Interviewer: One arginine stands out on this target, a bacterial ester cyclase. It sits in a loop, carries a positive charge, and lies beside greasy surface. The binder is a nanobody. What does a better one look like here? The sequences come first.
Target: MTPEEENLGNRSHKEWLEGHNPDIVDEIYAEDCVIYGNHMPRAIRFGREGFKAYGAGLYTAFPDMKIHHDMVVTEEDGQYQMVFWTFTGTHLGPMGQIPPTGRKVSMSGIDVFRVADGEIKELYLAQDALGLMQQLGVIPG
Starting binder: QVQLVESGGGLVQPGRSLRLSCAASGYSIVLLDMAWYRQAPGKQRELVASIFMFGGNLYADSVKGRFTISRDNGKNTVYLQMNSLKPEDTAVYYCNVDGTDYWGQGTQVTVSS

The two are predicted to dock like this:
Amino acid sequence: MTPEEENLGNRSHKEWLEGHNPDIVDEIYAEDCVIYGNHMPRAIRFGREGFKAYGAGLYTAFPDMKIHHDMVVTEEDGQYQMVFWTFTGTHLGPMGQIPPTGRKVSMSGIDVFRVADGEIKELYLAQDALGLMQQLGVIPG
Amino acid sequence: QVQLVESGGGLVQPGRSLRLSCAASGYSIVLLDMAWYRQAPGKQRELVASIFMFGGNLYADSVKGRFTISRDNGKNTVYLQMNSLKPEDTAVYYCNVDGTDYWGQGTQVTVSS
């Protein structure tokens, strides 16, 4: 994996999501990219447009969002990079039909990127969505 | 196990509106990404609209500007507002927990002059 390739996950988090710039997705994700996750919607699993919409939901709801890289593991002589991250933000914008609560939240997750030919080919995403919703007061807990 | 029940379909003239409802039970939709699909006779099931748990929406190009997906988490229900209906919108409409095999039984929408 080249140094430029090792930076693609960071560009996804910092330039796209924190930077609110969906054009980055077209630059760094393969046209035929696949996004995996537990119960990942078909609408975002295959291709870039669904994933852009997913990201726009996040930074609309949490305009100050940050993704902190707690640990990065890059496969020696391979295609995989794993990022253990912590998402932080303040619920200052609408989250679909949920009006802003003003609450500060923190959510842990893992991204596993498969990178080849200068592009992200696959992303395996796991995140604590239940914990996030509980912090917002949308779910008891 | 989530159960999905669609309603609100019917026979309408072109240019009219319908609102479809998808009542979910057995699980809270607030943690789910929900979608509407449709299937016309002899065609493959196609995505119409998606609503993501974190607030993003996605629409098929053929319905952008005419259809609106929404949810009411308190009623555990997803809606599809369909305006300016065209004969090409004729199909069975299915509610789905996107990314899964949880589907409703469907509701027929027929748009004819």

Designer: That arginine is R42, and the binder's third loop, CDR3, meets it. The binder's D101 forms a salt bridge with it, the D98 side chain hydrogen-bonds to the target's backbone at R42 and A43, and the backbone of T100 hydrogen-bonds to R42. The other two loops cover greasier ground. In CDR2, F54 lies among Y54, L58, M107, A129, L132 and M133 of the target, with F52 and M53 beside it. In CDR1, V30 and L31 reach I139. Binder numbers simply count along the chain.

Interviewer: How solid is all this?

Designer: Structures and binding outcomes alike are computed, and nothing has been measured. Whether any version really binds is unknown.

Interviewer: The first step combines G55R, G56P and D98N. Is that trio something I'd regret ordering, binding-wise?

Designer: Probably; predicted binding gets far worse, so the parent stays the starting design. G55 and G56 are CDR2 glycines lying lightly against the target near A53, G57, M95 and G96. D98 is the CDR3 residue bonded to the loop at R42 and A43. In the new model none of the three replacements can be placed reliably. N98 gives up a negative charge near R42, which may matter, but the three mutations can't be separated.

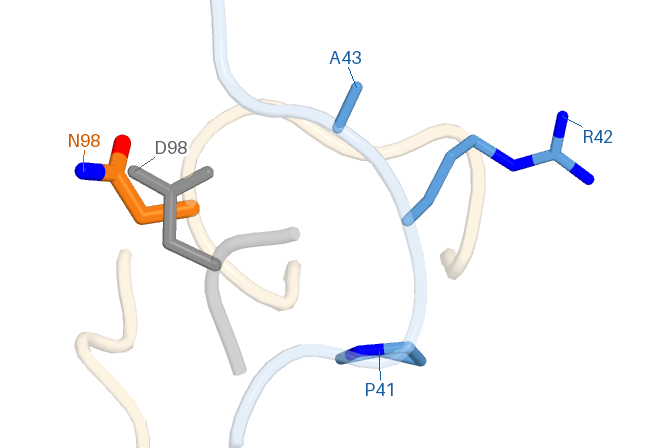
Close-up of D98N, with the old side chain in gray, the new one in orange, and target residues P41, R42 and A43 in blue. Throughout, dashed lines are the polar contacts of just the one model drawn; some don't hold up in repeat predictions, and the text doesn't count them.

Interviewer: Next is T100S, in CDR3. How does binding shift, if at all?

Designer: It shifts upward in the predictions, by a plain margin, and T100S joins the parent. The contacts don't explain why. T100's backbone hydrogen bond to R42 disappears, and S100 has no steady contact with the target. Elsewhere, D33 and F52 come away from P41, F52 also leaves A43, and F52 gains G50. Serine is slightly smaller than threonine and still polar, but that alone doesn't account for the gain.

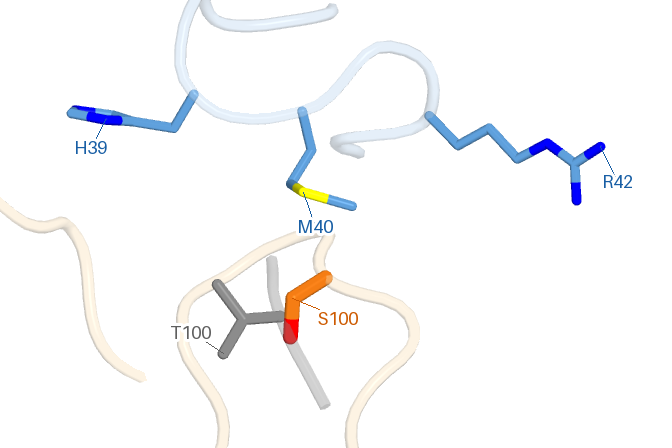
Close-up of T100S beside target residues H39, M40 and R42.

Interviewer: Give a verdict on G55T, now on its own: tighter, looser, or same?

Designer: Looser, and by a lot, according to the predictions; the parent is unchanged. G55 sits in CDR2 with only light contact to the target's G57, M95 and G96. T55 can't be placed with any confidence. My inference is that there is little room here for a side chain, since glycine has none and threonine's branches close to the backbone.

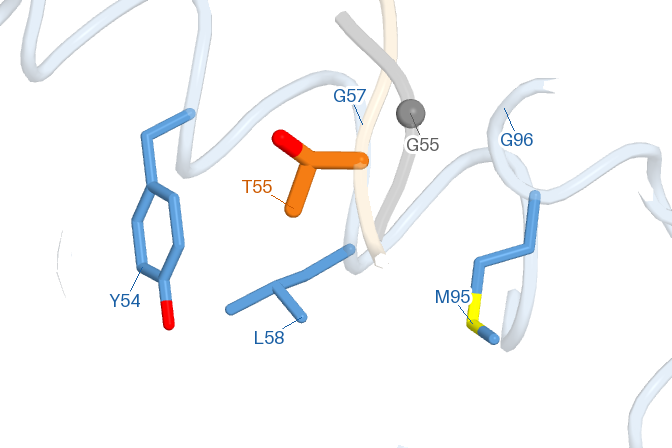
Close-up of G55T, with target residues Y54, G57, L58, M95 and G96.

Interviewer: Tell me plainly whether F54W helps or harms binding.

Designer: It harms it, with a large predicted drop, and F54 stays in the parent. F54 is the CDR2 aromatic buried among Y54, L58, M95, M107, Q127, L132 and M133. W54 keeps all of those except M133. Nearby, F52 swaps G50 for P41, and L58 of the binder loses E49. So the contact list looks nearly intact, and the size of the drop isn't explained by it. Tryptophan's greater bulk may strain a pocket that suits phenylalanine.

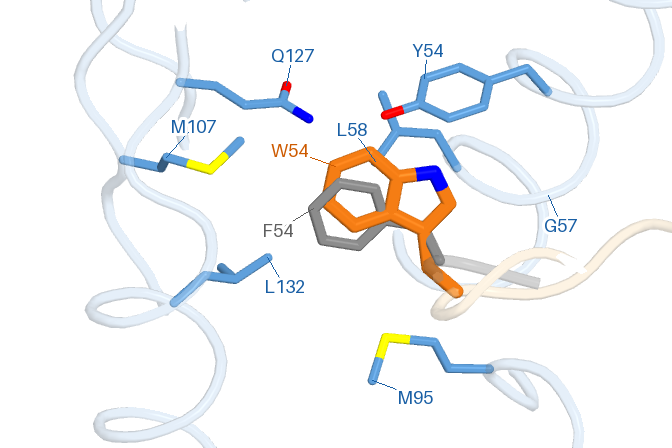
Close-up of F54W, with target residues Y54, G57, L58, M95, M107, Q127 and L132.

Interviewer: Does the N57V variant lose affinity for the target?

Designer: No, it is predicted to gain affinity, plainly, and N57V is carried forward. Residue 57 is at the edge of CDR2, and both asparagine and valine make only slight contact with A53. Elsewhere, the binder's Y102 picks up P41 while its L58 lets go of G50. That is close to an even trade, so the contacts leave the improvement largely unexplained.

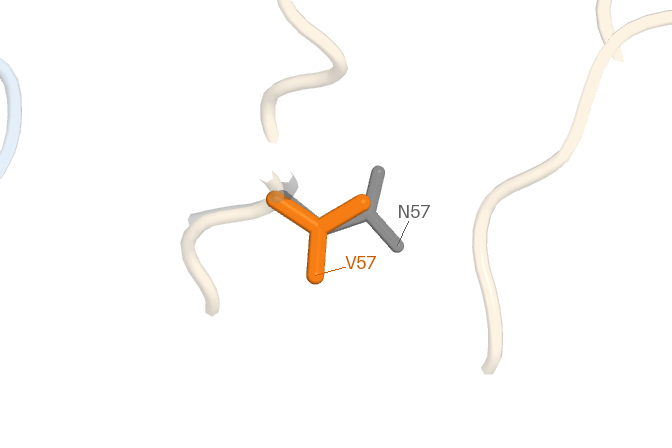
Close-up of N57V, where no target residue is close enough to be drawn.

Interviewer: F52I is next. Does it strengthen how the binder holds onto the target?

Designer: No, predicted binding gets much weaker, and the parent keeps F52. This CDR2 phenylalanine nestles against the target's F46, G50, A53 and Y54, two of them aromatic. I52 has no dependable position in the model. Isoleucine is still greasy, so the likely loss is the size and flatness of the aromatic ring.

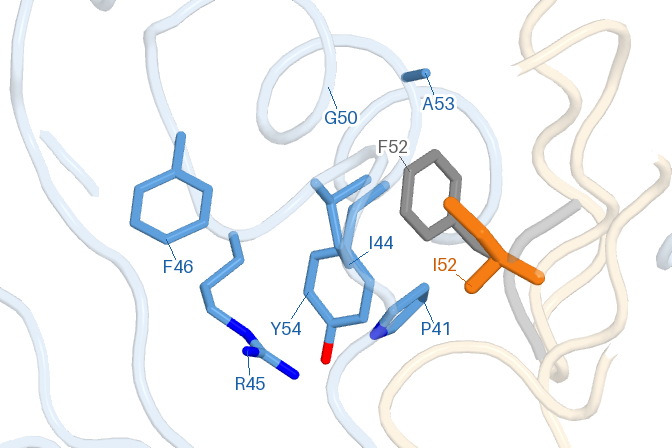
Close-up of F52I, with target residues P41, I44, R45, F46, G50, A53 and Y54.

Interviewer: Is G56L something I'd regret ordering?

Designer: Probably, since the predictions make binding far worse, and the parent stands. G56 only grazes A53 and G57 of the target. L56 should suit greasy surroundings, yet the model can't settle it anywhere. A plausible reading is that leucine is too bulky for a spot held by glycine.

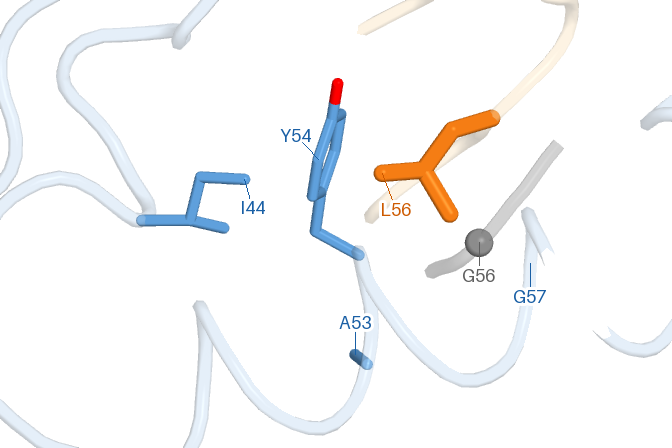
Close-up of G56L, with target residues I44, A53, Y54 and G57.

Interviewer: With M53F, how does binding shift, if it does?

Designer: It shifts sharply downward in the predictions, so M53 remains in the parent. M53, also in CDR2, touches H39, A129 and M133. F53 keeps all three and adds L132. Its neighbor F54, however, loses L132 and M133 and gains only G57, while F52 loses G50. I'd infer that the bulkier ring gains contacts at its neighbors' expense.

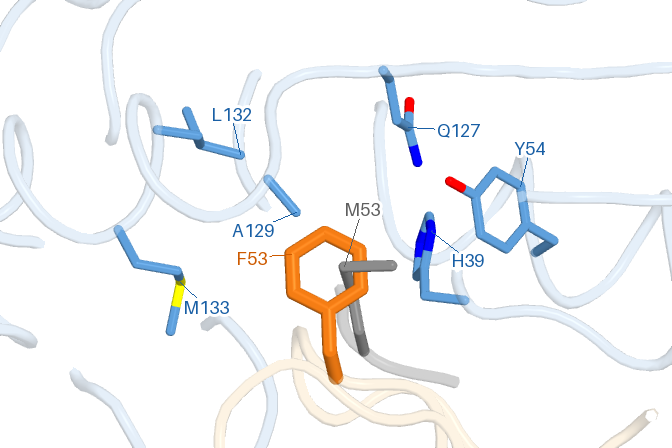
Close-up of M53F, with target residues H39, Y54, Q127, A129, L132 and M133.

Interviewer: A verdict on D33Q, please: tighter, looser, or same?

Designer: About the same, as predicted, and the parent isn't replaced. D33, in CDR1, lies lightly near H39, R45, F46 and Y54. Q33 has only a faint contact with I44. Elsewhere, L31 drops I139 and the framework residue S70 gains Q97. Contacts this slight at residue 33 fit with a charge being exchanged for a neutral polar group at little cost.

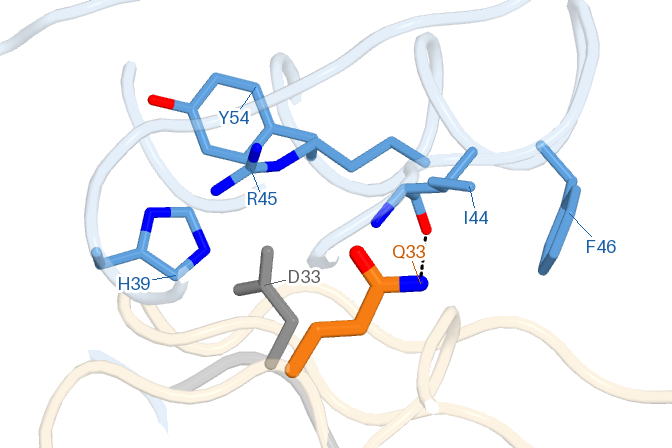
Close-up of D33Q, with target residues H39, I44, R45, F46 and Y54.

Interviewer: F54W comes round again, on the newer parent. Plainly, does it help or harm?

Designer: It harms binding, again by a large predicted margin, and F54 stays. In this parent F54 touches Y54, L58, M95, L132 and M133. W54 keeps them all, adds G57 and M107, and even gains a hydrogen bond to Y54. Only Y102's contact with P41 is lost elsewhere. More contact hasn't meant better predicted binding, and the list doesn't say why; excess bulk remains my best guess.

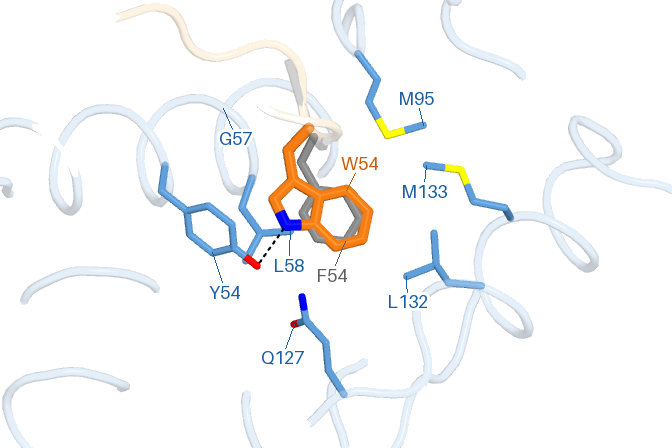
Close-up of F54W on the newer parent, with target residues Y54, G57, L58, M95, Q127, L132 and M133.

Interviewer: Now three CDR1 mutations together: V30L, D33N and M34I. Does that variant lose affinity?

Designer: No, it is predicted to gain affinity, plainly, and all three enter the parent. V30 touched M133 and I139; L30 keeps both and adds I98 and V138. N33 settles against F46, where D33 had only light contacts. Residue 34 has no steady target contact before or after. The side chain of N73, in the framework, also gains a hydrogen bond to the backbone of V138. A larger greasy side chain at 30 suits that patch, but the credit can't be divided among the three.

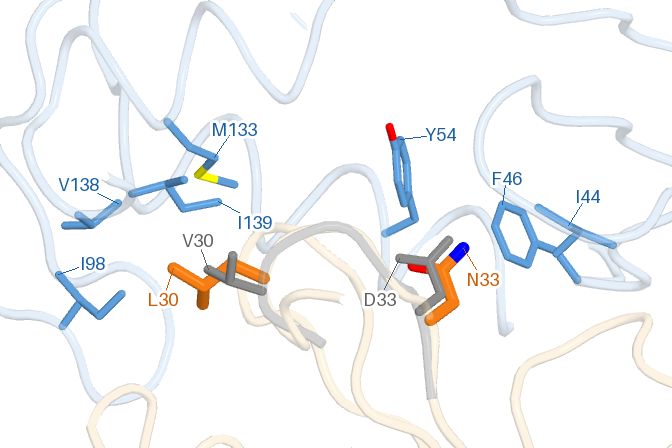
Close-up of V30L and D33N, with target residues I44, F46, Y54, I98, M133, V138 and I139.

Interviewer: Another trio: N33D, F54L and D98S. Does it strengthen the hold on the target?

Designer: No, predicted binding gets much weaker, and the parent is kept. D33 swaps F46 for M40 and a hydrogen bond to H39. L54 makes only loose contact where F54 sat firmly among Y54, G57, L58, L132 and M133. S98, like D98 before it, has only light contacts. The thinning at 54 is the most visible change, but this step can't assign blame.

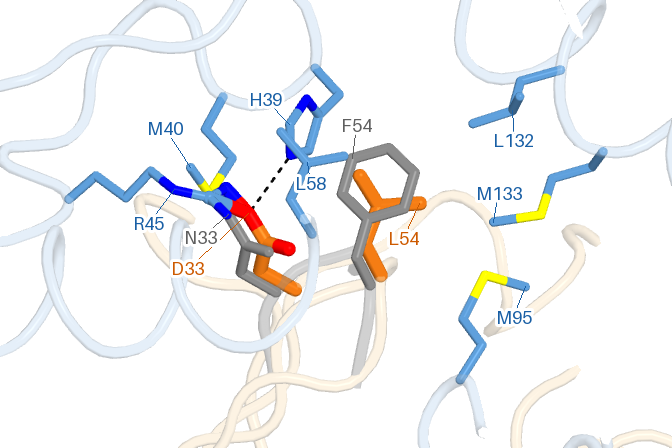
Close-up of F54L and N33D, with target residues H39, M40, R45, L58, M95, L132 and M133.

Interviewer: Is L31P something I'd regret ordering?

Designer: Probably; the predicted loss is large, and L31 stays. This CDR1 leucine touches A129, L130 and I139, and P31 touches the same three. The changes are elsewhere: N73 loses its hydrogen bond to V138, and F54 trades M133 for F62. Proline's rigid backbone may reshape the loop, though that is an inference.

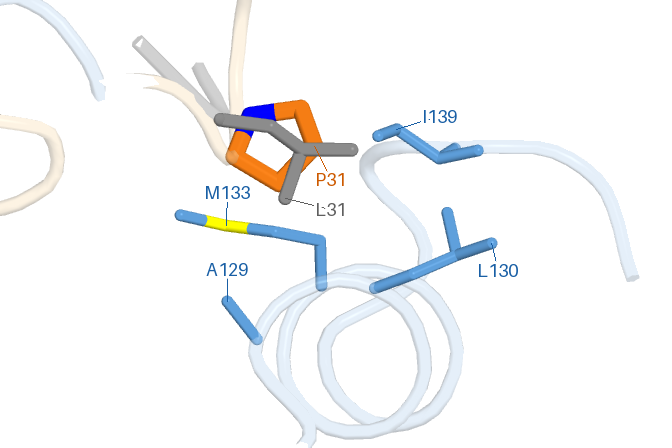
Close-up of L31P, with target residues A129, L130, M133 and I139.

Interviewer: How does binding shift with M53Y, if at all?

Designer: Strongly downward, the predictions say, and M53 stays in the parent. There it rests on A129. Y53 has no reliable placement. Like phenylalanine at this position, tyrosine brings a rigid ring in place of a flexible chain, which may be what the site tolerates poorly.

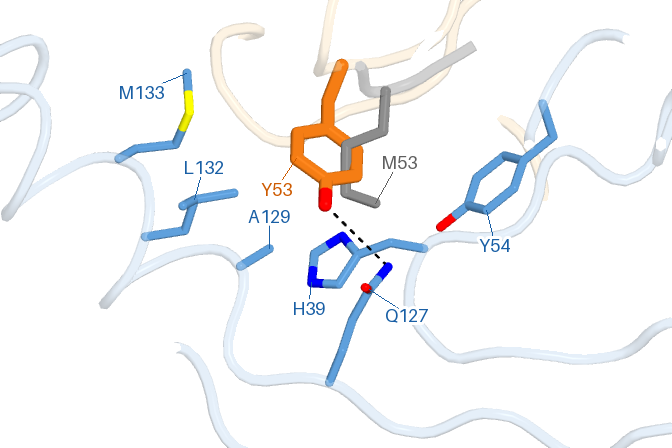
Close-up of M53Y, with target residues H39, Y54, Q127, A129, L132 and M133.

Interviewer: F54L by itself: tighter, looser, or same?

Designer: Looser, by a large predicted margin, so F54 is retained. L54 still reaches Y54, L58 and M133 and adds A129, but loses G57 and L132. Around it, F52 swaps F46 for P41, and L30 loses M133. Leucine is greasy but smaller and without a ring, so it probably fills the pocket less well.

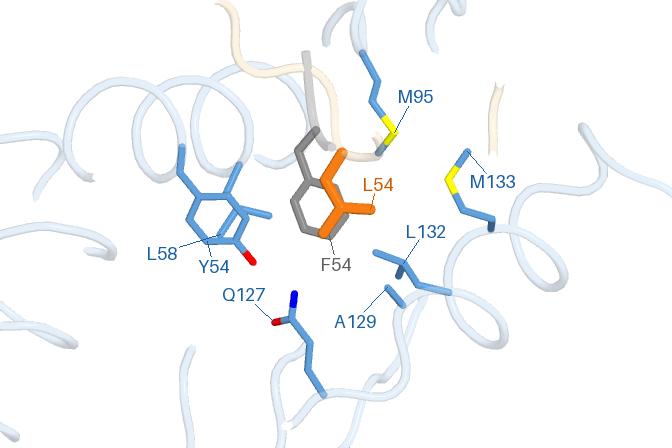
Close-up of F54L, with target residues Y54, L58, M95, Q127, A129, L132 and M133.

Interviewer: And L30R: plainly, help or harm?

Designer: Harm, and a lot of it, as predicted; L30 stays. R30 keeps I139 but loses I98, M133 and V138. The framework hydrogen bonds from R71's backbone to Q97 and from N73 to V138 go too. A positive charge is likely a poor match for that greasy patch.

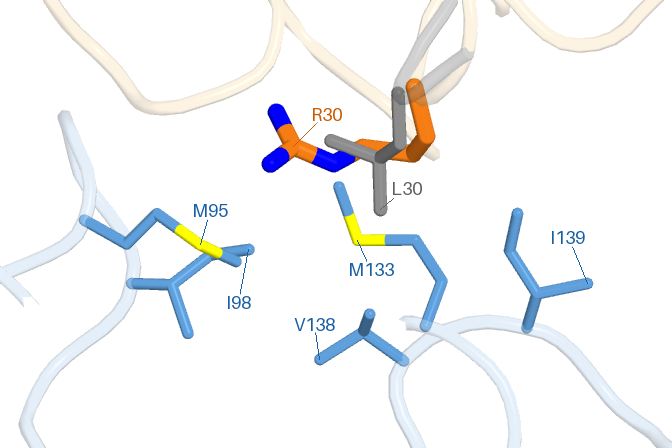
Close-up of L30R, with target residues M95, I98, M133, V138 and I139.

Interviewer: So which design ends up best?

Designer: The parent carrying T100S, N57V, V30L, D33N and M34I. It is predicted to bind far better than the starting design.
Final binder: QVQLVESGGGLVQPGRSLRLSCAASGYSILLLNIAWYRQAPGKQRELVASIFMFGGVLYADSVKGRFTISRDNGKNTVYLQMNSLKPEDTAVYYCNVDGSDYWGQGTQVTVSS

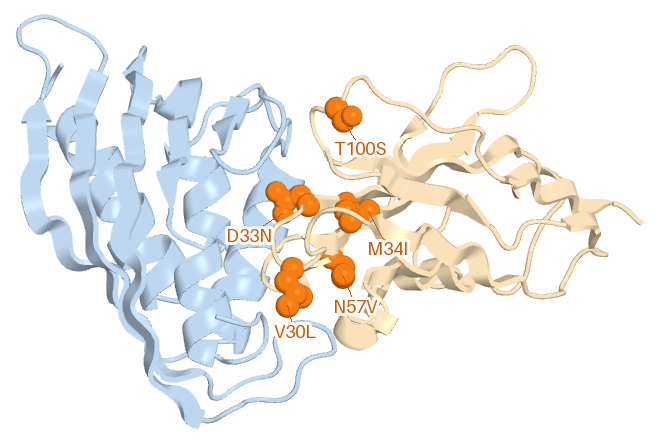
The whole final complex, with the target in pale blue, the binder in pale orange, and the side chains that differ from the start as orange spheres.

Interviewer: What does this target want from a binder, then?

Designer: The predictions favor a greasy, closely fitted surface built mainly from CDR1 and CDR2. Position 54 wants phenylalanine: tryptophan and leucine each fare far worse alone. Position 52 also wants its phenylalanine rather than isoleucine, against F46, G50, A53 and Y54. Position 53 favors flexible methionine over phenylalanine or tyrosine.

In CDR1, position 30 suits leucine against I98, M133, V138 and I139, though its gain came with two other mutations; arginine there is best avoided. Keep leucine at 31, and avoid proline. Position 33 seems forgiving: glutamine is neutral, and asparagine arrived in a winning group.

Keep glycine at 55 and 56, where threonine and leucine respectively do badly alone. Valine at 57 and serine at 100 are favored for reasons the contacts don't show. Position 98 stays open, because it only ever changed in company. And the R42 contacts we began with aren't part of the final predicted interface, so the greasy patch looks like the better place to invest.